The target was a FixH family protein.

Target sequence: MKWLAFEEPAQNGRSVERAAGRAAGFYPCLGARSRALCALVACAFGLLFAQERPGNFQLRLEPTAVLQANAPIPFRITVKDALGKPLIAAKVTLQIETPQHEQAKVFQAPAIDQGVYMAKPVFPSAGLWNVYVEARRNDEMTARTSEYNVRESLE

Starting minibinder sequence: EIEIEIEDDDGIRVRLFHFDGDEEVYYIFLYSPSGKKVYRISVYKEDGKYRIFLRRENDPRIVSFKFKNPEDAREALKLILELVVEDLRRQ

Computed backbone of the complex, before any changes:
């Protein structure tokens, strides 16, 4: 996977070494610590403050069957824009994992109607599960995590 | 699709999912050693552009980045990952 192999970014024509010394906690940066700190500061100022905003979509997540282990459980995901209109042609995914972040699985949620998407996760065991959903279209995304108690299988 | 899980020496866990269907998508989830702090990163290519979405669990704010070429997106993702890992090591 080549796109994870990076060179250090060039500074924006300013080489500012205001951060002092070699502090612990930089891994896996090789090379001068002050260059890495300048890149991180520029990134933080330019990227985080300029582009940060709340997600704008309205997300509703509803299981449509009893939550039982080892069975496909249909989850209806309703997505609306900020004006309350159905969000059509969004990409919707659902992830399950335990509260200890074990047994994670990702499921796609294809559209079943305008602004309505459906995923059918299978929970491998009873107990508490976190269900993470994200919906995105173009440059906008909204995500949420909800917790559910999954019952033992009756069969 | 590809699923990879890595744990570093400090107990930071990283889970990566890669889907290469009608669009190429990466999900990168990073967990502090205690599991109490979680970062979720989504990277995808759409209309010839690369988009990175970054959020913390239980924070409604989402930081987004858009790049025209893959080299800029890779450099930004590397820097984002370094910042996230640094924050997670303090937990």
């Amino acid at each position: 996977m080549k796109w994870l192999a990076f060179e250090e970014p060039a500074q924006n024509g300013r080489s500012v070494e205001r951060a002092a010394g070699r502090a612990a906690g930089f891994y896996p940066c090789l090379g001068a610590r002050s260059r890495a700190l300048c890149a991180l500061v520029a990134c933080a100022f330019g990227l985080l403050f300029a582009q940060e905003r709340p997600g704008n979509f309205q997300l509703r997540l509803e299981p449509t069957a009893v939550l039982q282990a080892n069975a496909p459980i249909p989850f209806r995901i309703t997505v609306k824009d900020a004006l309350g209109k159905p969000l059509i042609a969004a990409k919707v995914t659902l992830q399950i994992e335990t509260p200890q972040h074990e047994q994670a699985k990702v499921f796609q949620a294809p559209a079943i109607d305008q602004g309505v998407y459906m995923a059918k996760p299978v929970f491998p065991s009873a107990g508490l599960w976190n269900v993470y959903v994200e919906a995105r279209r173009n440059d906008e995304m909204t995500a949420r995590t909800s917790e559910y108690n999954v019952r033992e299988s009756l069969e | 699709e590809i699923e990879i899980e890595i744990e570093d020496d400090d107990g930071i866990r990283v889970r990566l999912f890669h889907f290469d269907g009608d669009e190429e998508v990466y999900y990168i989830f990073l967990y502090s050693p205690s599991g109490k702090k979680v970062y979720r990163i989504s990277v995808y290519k759409e209309d010839g552009k690369y988009r990175i979405f970054l959020r913390r669990e239980n924070d409604p704010r989402i930081v987004s980045f858009k790049f025209k070429n893959p080299e800029d997106a890779r450099e930004a993702l590397k820097l984002i990952l370094e910042l996230v890992v640094e924050d997670l090591r303090r937990q």

Nothing reported here was measured; every structure and every effect on binding is a prediction.

Consider Phe53→Leu, in strand 5 of the binder. Predicted affinity was essentially neither raised nor lowered, and the starting design was retained. Leucine preserved the ring's contacts with target Asp139 and Met141 and, in a shifted pose, also reached target Arg136, suggesting that this hydrophobic contact did not require an aromatic group.

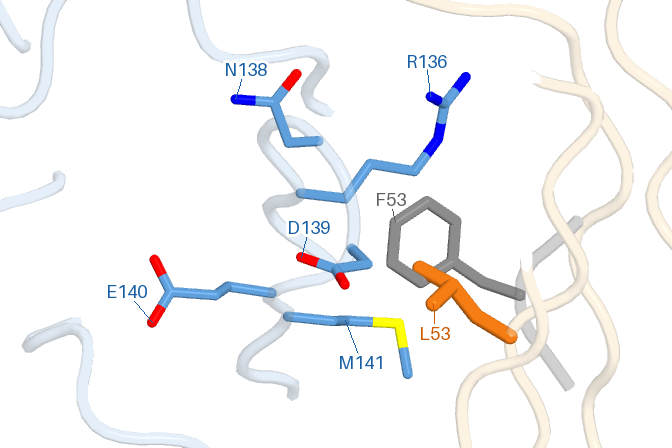
Phe53→Leu beside target Arg136, Asp139 and Met141, with the old side chain gray, the new one orange and the target blue. These views use one predicted model apiece and draw its polar contacts as dashes; the description keeps to bonds found in a majority of the models.

In the Phe65→Trp mutant, predicted recognition of the target was better, and it became the best design so far. This strand 6 residue moved from target Leu47 to Ala50 as the pose changed, while binder Val43 and Pro70 met target Leu4 and Trp3. The larger ring may have seated the binder better against these nonpolar residues.

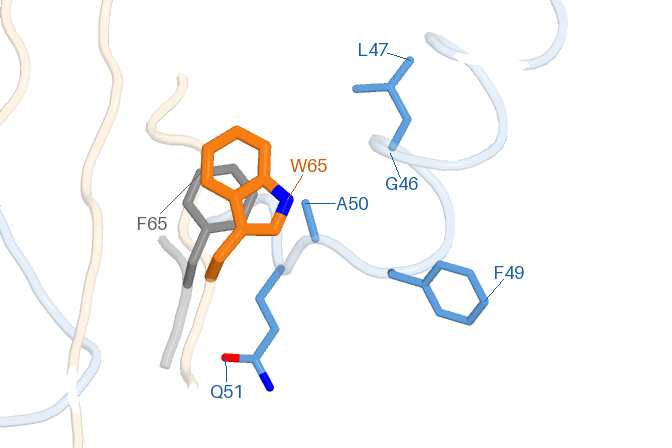
Phe65→Trp with target Leu47, Phe49 and Ala50.

The Arg74→Ile mutant was expected to bind far less tightly than the best design so far and was discarded. From the helix, arginine had hydrogen-bonded to the backbone of target Trp3 and rested against Leu4. Isoleucine, shorter and lacking a side-chain donor, made no lasting contact, which probably loosened the hold on the target's N-terminus.

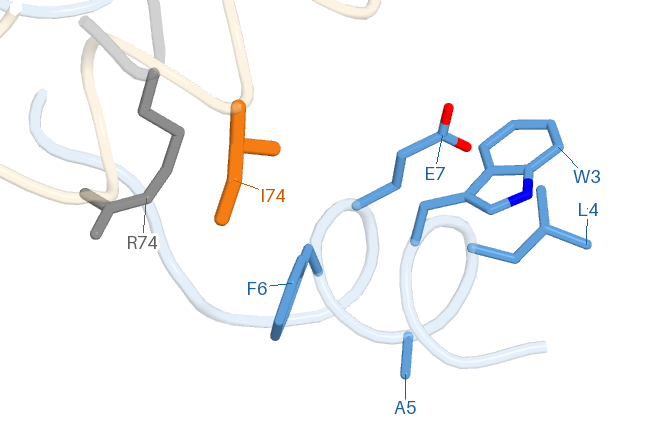
Arg74→Ile near target Trp3 and Leu4.

Phe17→Trp + Phe29→Ile + Pro70→Phe against the best design so far was a predicted tie, and none was kept. In strand 2, Trp17 added target Lys105 to its contacts with Ala104 and Val106. However, Ile29 in strand 3 only grazed target Gln95, and Phe70 in the helix lost proline's contact with target Trp3. Gains and losses may have cancelled.

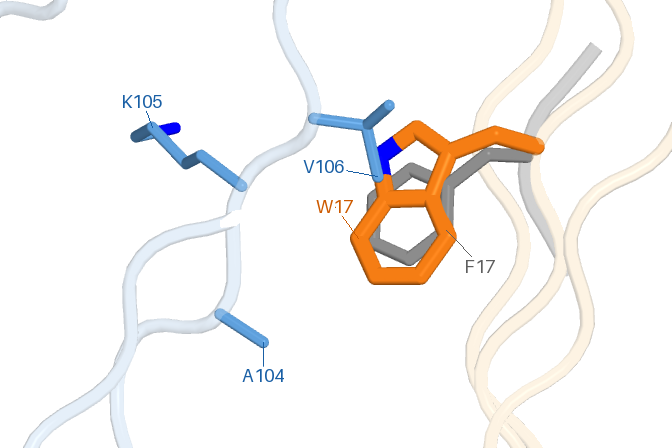
Phe17→Trp with target Ala104, Lys105 and Val106, the old binder overlaid on the new pose.

With Leu79→Ile, in the helix, computed affinity was about unchanged, so leucine stayed. Isoleucine reached target Leu40 and Cys43, where leucine had no stable partner, but binder Leu83 lost its own contact with Cys43. One hydrophobic contact apparently replaced another.

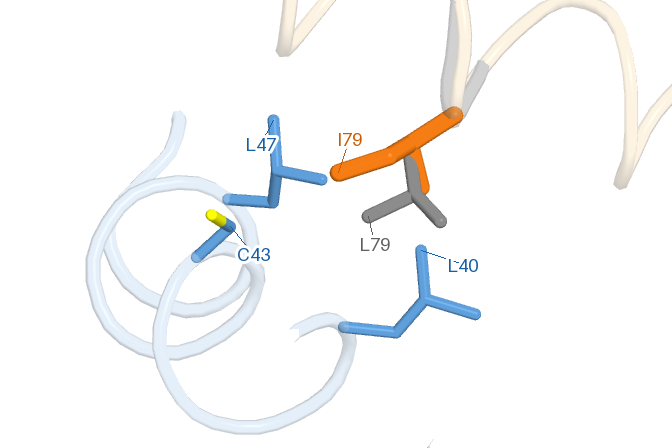
Leu79→Ile with target Leu40 and Cys43, the old binder overlaid on the new pose.

In the Tyr44→Trp + Arg55→Met mutant, predicted recognition was much poorer, and both mutations were dropped. Trp44, in strand 4, kept target Arg136 and added Lys91. Met55, in strand 5, kept target Met141 but lost Ala143, and nearby binder Glu57 lost its hydrogen bond to target Thr145. These losses may have mattered, although neither mutation was tested alone.

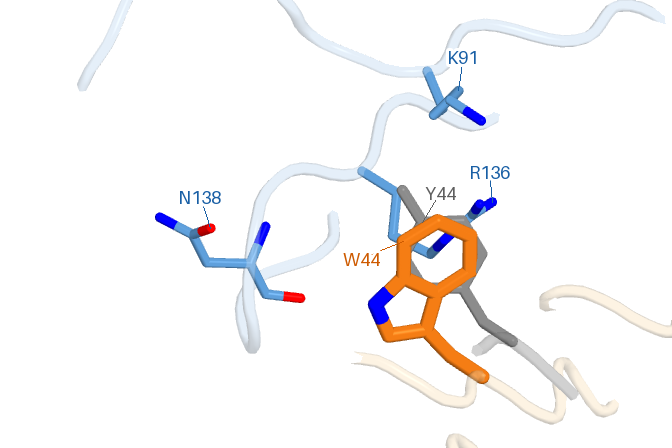
Tyr44→Trp beside target Lys91 and Arg136.

The Asp47→Asn + Ser64→Ile + Glu75→Lys mutant was expected to bind more tightly, and all three mutations were carried forward. Asn47, in a loop, hydrogen-bonded to target Asn138, which aspartate had scarcely reached. Ile64, in strand 6, retained the backbone pairing with target Gln51 and added packing against Gln51 and Asp139. Helix position 75 had no persistent contact before or after. The new contacts plausibly helped, but their contributions could not be separated.

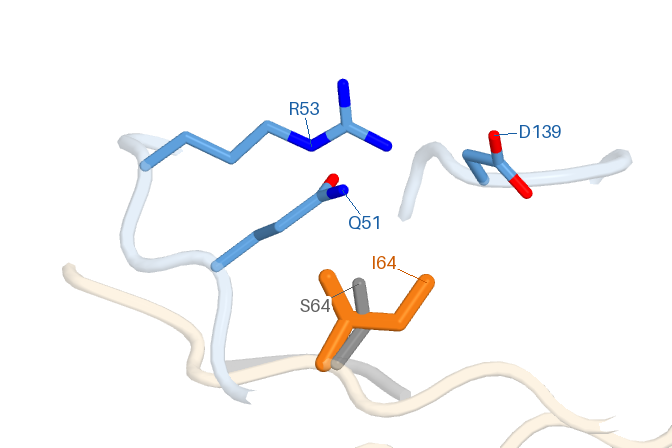
Ser64→Ile with target Gln51, Arg53 and Asp139.

Val63→Ala against the best design so far gave a modelled tie, and valine remained. Valine had packed against target Glu52 from strand 6, whereas alanine merely brushed Ala50, Gln51 and Glu52. Either that packing mattered little or new contacts elsewhere in the shifted pose compensated.

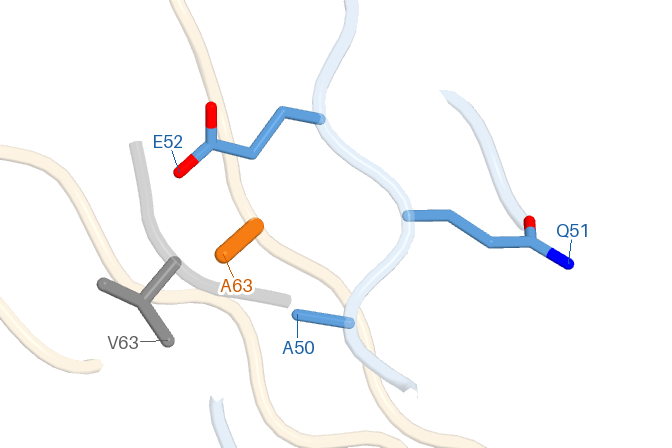
Val63→Ala beside target Ala50, Gln51 and Glu52.

Consider Phe17→Val + Arg51→Leu + Pro60→Gln. Predicted affinity was lowered, and the mutant was set aside. The smaller Val17 held target Val106 but lost Ala104. Leu51, in strand 5, still touched target Asp139 but gave up arginine's salt bridge to it and its contacts with Asn138. Loop position 60 remained marginal. Either of the first two mutations could reasonably account for the decline.

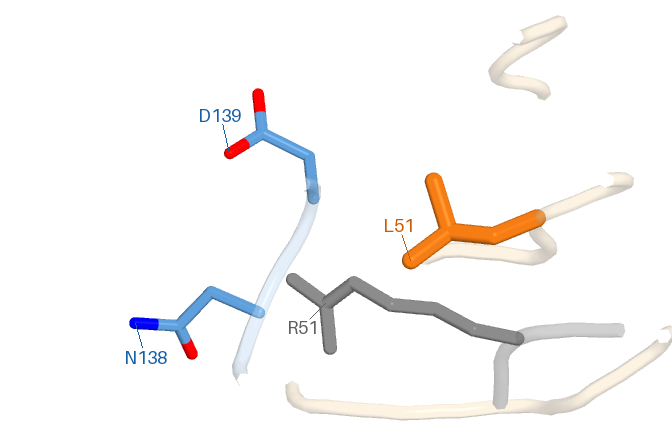
Arg51→Leu with target Asn138 and Asp139.

In the Tyr31→Phe + Lys78→Tyr mutant, computed recognition was far poorer, and neither mutation was kept. Phe31, in strand 3, still lay against target His101 but lacked the hydroxyl that had hydrogen-bonded to target Glu97. Helix position 78 made no stable contact in either form, so the missing bond was the likelier cause, though it was not isolated.

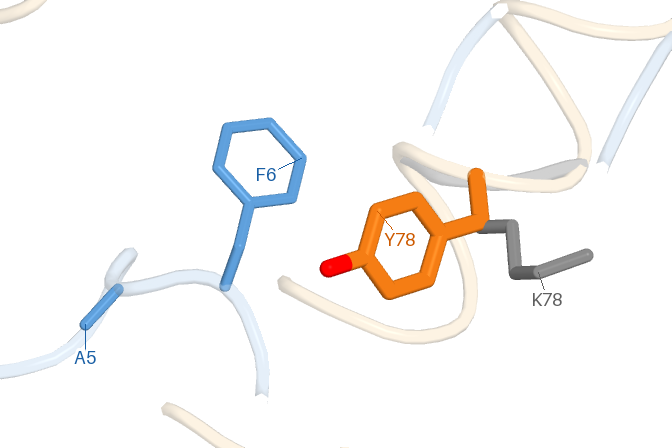
Lys78→Tyr near target Ala5 and Phe6, the old binder overlaid on the new pose.

The Ile64→Glu mutant was predicted to bind much less tightly, and isoleucine stayed. Glutamate maintained the backbone pairing with target Gln51 and even formed a salt bridge with Arg53, but it replaced isoleucine's packing with a negative charge beside target Asp139. Binder Glu46 and Arg51 also lost their hydrogen bonds to the backbone of target Asn138. Repulsion and the altered pose seemingly outweighed the new ion pair.

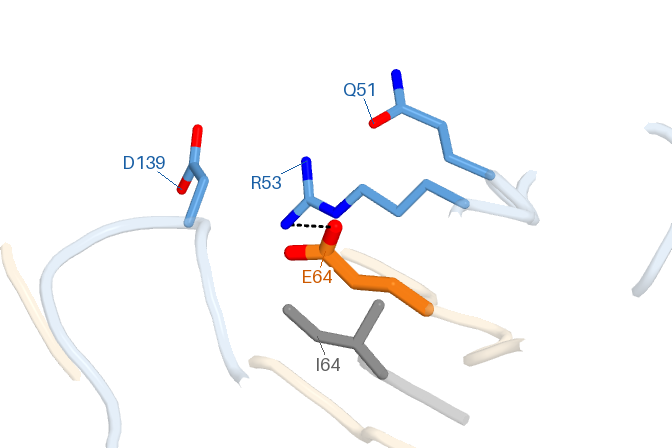
Ile64→Glu with target Gln51, Arg53 and Asp139.

Between Phe19→Leu + Asp22→Leu + Glu46→Thr and the best design so far, the predicted advantage lay with the latter, which stood. Leu19, in strand 2, kept target Val106 but lost Phe107 and Gln108. Loop residue 22 exchanged a salt bridge with target Lys91 for contact with Gln108. Thr46, in strand 4, lost the hydrogen bond to the backbone of target Asn138. Reduced packing and lost polar pairs may both have contributed.

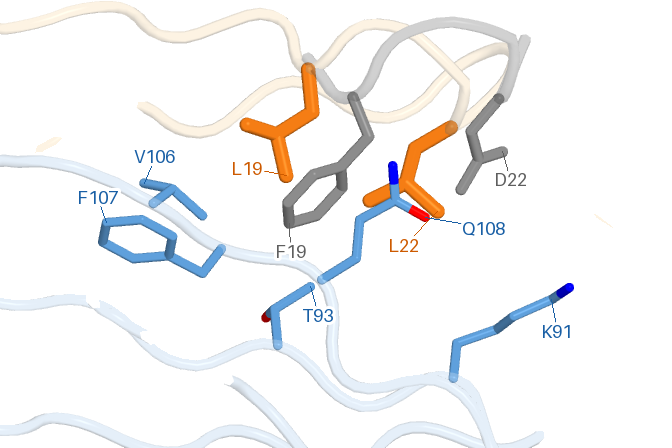
Phe19→Leu + Asp22→Leu near target Lys91, Val106, Phe107 and Gln108.

With Val25→Trp + Arg51→Trp, modelled affinity was lowered, and the pair was rejected. Trp25, in strand 3, lay against target Lys91, Thr93 and Arg136, a patch valine had hardly touched. Trp51 stayed against target Asn138 and Asp139 but without arginine's hydrogen bond or salt bridge. The added bulk apparently failed to offset these losses and the packing lost elsewhere as the binder moved.

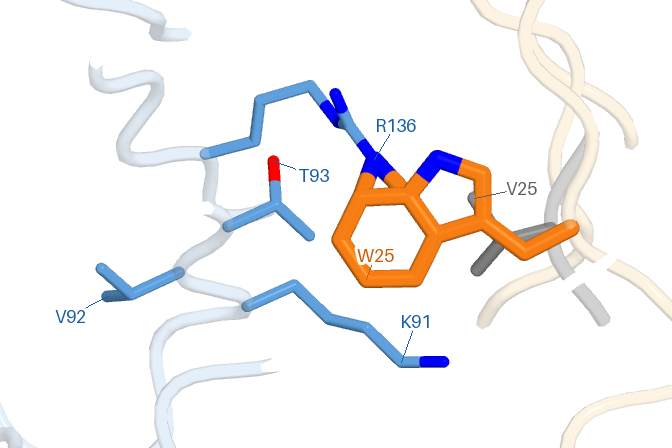
Val25→Trp beside target Lys91, Thr93 and Arg136.

In the Tyr27→Phe + Arg51→Tyr mutant, predicted recognition was better, and both mutations were adopted. Phe27, in strand 3, remained against target Thr93, Val106 and Arg136 but lost a hydrogen bond to Arg136. Tyr51 kept its packing with target Asn138 and Asp139 while giving up the polar bonds. These local changes did not explain the gain, which may have come from the new pose, where binder Arg15 formed a salt bridge with target Glu97. Arginine was evidently dispensable at position 51, so its loss alone need not explain the earlier declines.

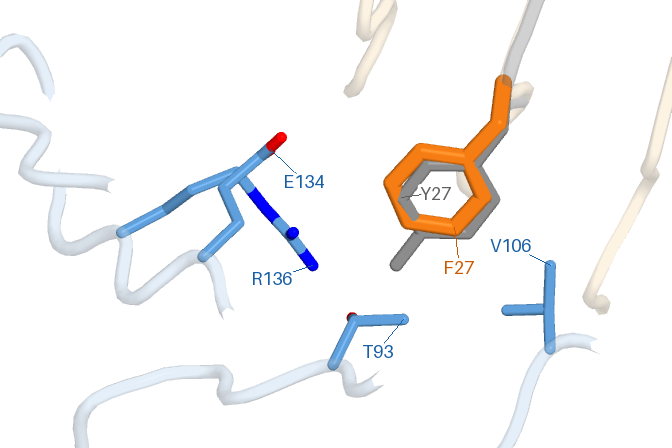
Tyr27→Phe with target Thr93, Val106, Glu134 and Arg136, the old binder overlaid on the new pose.

The Glu7→Lys + Tyr31→Trp + Ser42→Asp mutant was expected to bind far more weakly and was discarded. Position 7, in strand 1, had no lasting contact either way. Trp31 bonded to the backbone of target His101 instead of to Glu97. In strand 4, serine's hydrogen bond to target Glu134 gave way to a close pairing of like charges, although Asp42 gained a salt bridge with target Arg136. Poorer matching of both target glutamates was a plausible cause.

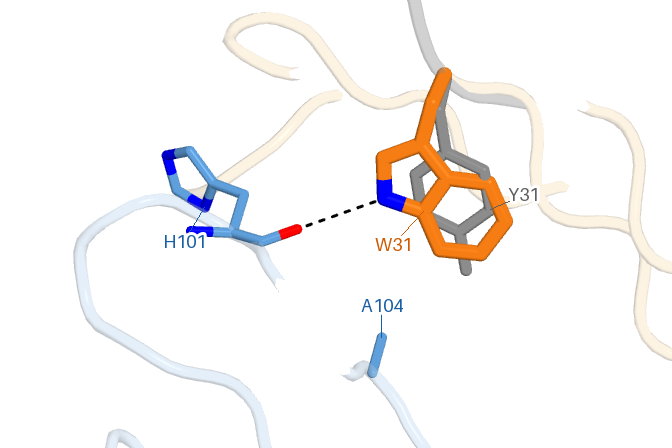
Tyr31→Trp with target His101 and Ala104, the old binder overlaid on the new pose.

Tyr26→Met + Phe29→Asn against the best design so far gave the predicted advantage to the mutant, and both strand 3 mutations were kept. Flexible Met26 retained target Leu4 and added Met1. Asn29 hydrogen-bonded to target Gln95, against which phenylalanine had only rested. Pairing nonpolar with nonpolar and amide with amide may each have helped.

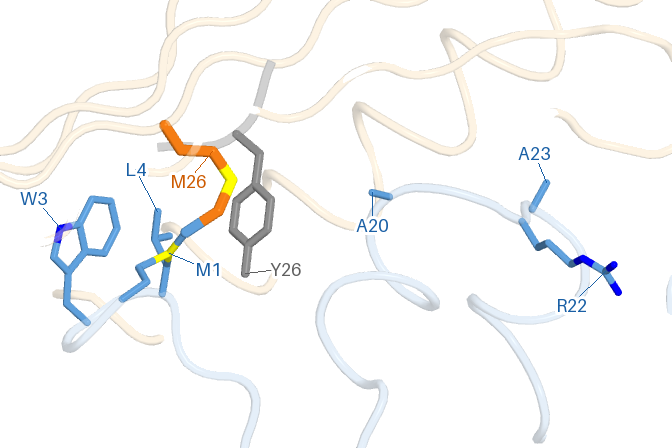
Tyr26→Met near target Met1, Trp3 and Leu4.

Consider Met26→Phe + Arg40→Ser. Predicted affinity was lowered, and neither mutation was retained. Binder Phe26 touched target Met1 and Leu4 as methionine had. Ser40, in strand 4, lost arginine's salt bridge with target Glu97 and its packing against Tyr132. That loss was the more probable cause, even though binder Lys37 now paired with Glu97.

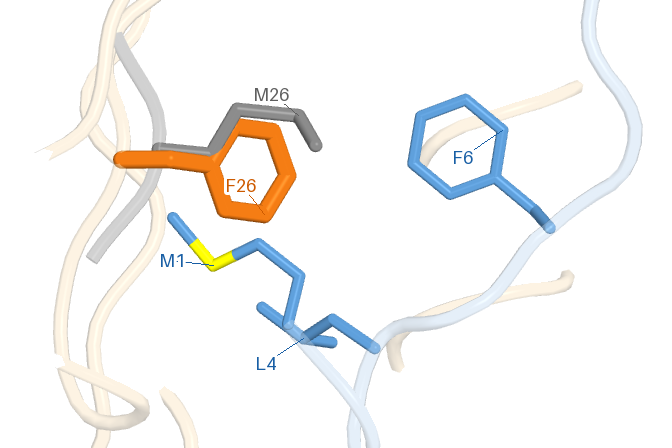
Met26→Phe with target Met1, Leu4 and Phe6.

The best design overall carried Tyr26→Met + Tyr27→Phe + Phe29→Asn + Asp47→Asn + Arg51→Tyr + Ser64→Ile + Phe65→Trp + Glu75→Lys. It was predicted to bind far better than the starting design, and its interface was modelled with confidence.

Final sequence: EIEIEIEDDDGIRVRLFHFDGDEEVMFINLYSPSGKKVYRISVYKENGKYYIFLRRENDPRIVIWKFKNPEDARKALKLILELVVEDLRRQ

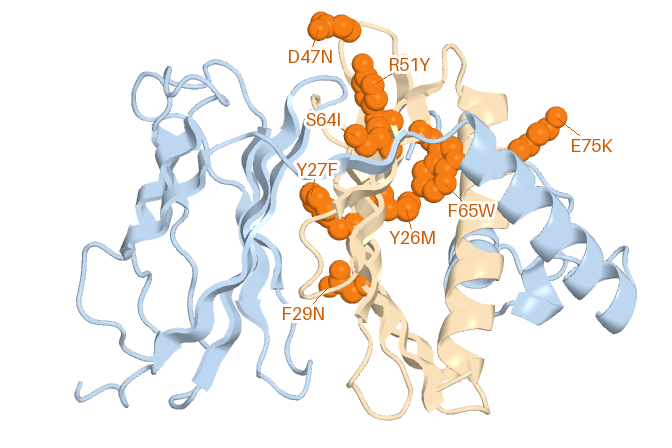
The final complex, with the target pale blue, the binder pale orange and side chains differing from the start as orange spheres.

Taken together, the predictions favored a binder sheet offering complementary partners to the target's polar residues: Tyr31 and Arg40 for target Glu97, Ser42 for target Glu134, and asparagines at 29 and 47 for target Gln95 and Asn138. They also favored aromatic rings at binder positions 17, 19 and 27 around target Val106, tyrosine at 51 and methionine at 26, although all these preferences came from combined mutations. Single mutants gave firmer support to tryptophan at 65, to arginine at 74 for the backbone of target Trp3, and to isoleucine over glutamate at 64, where strand 6 paired with the target backbone. Positions 53, 63 and 79 tolerated modest nonpolar changes. The predictions argued against removing the partners of target Glu97 and against placing acidic side chains beside target Glu134 or Asp139, even where they gained a salt bridge.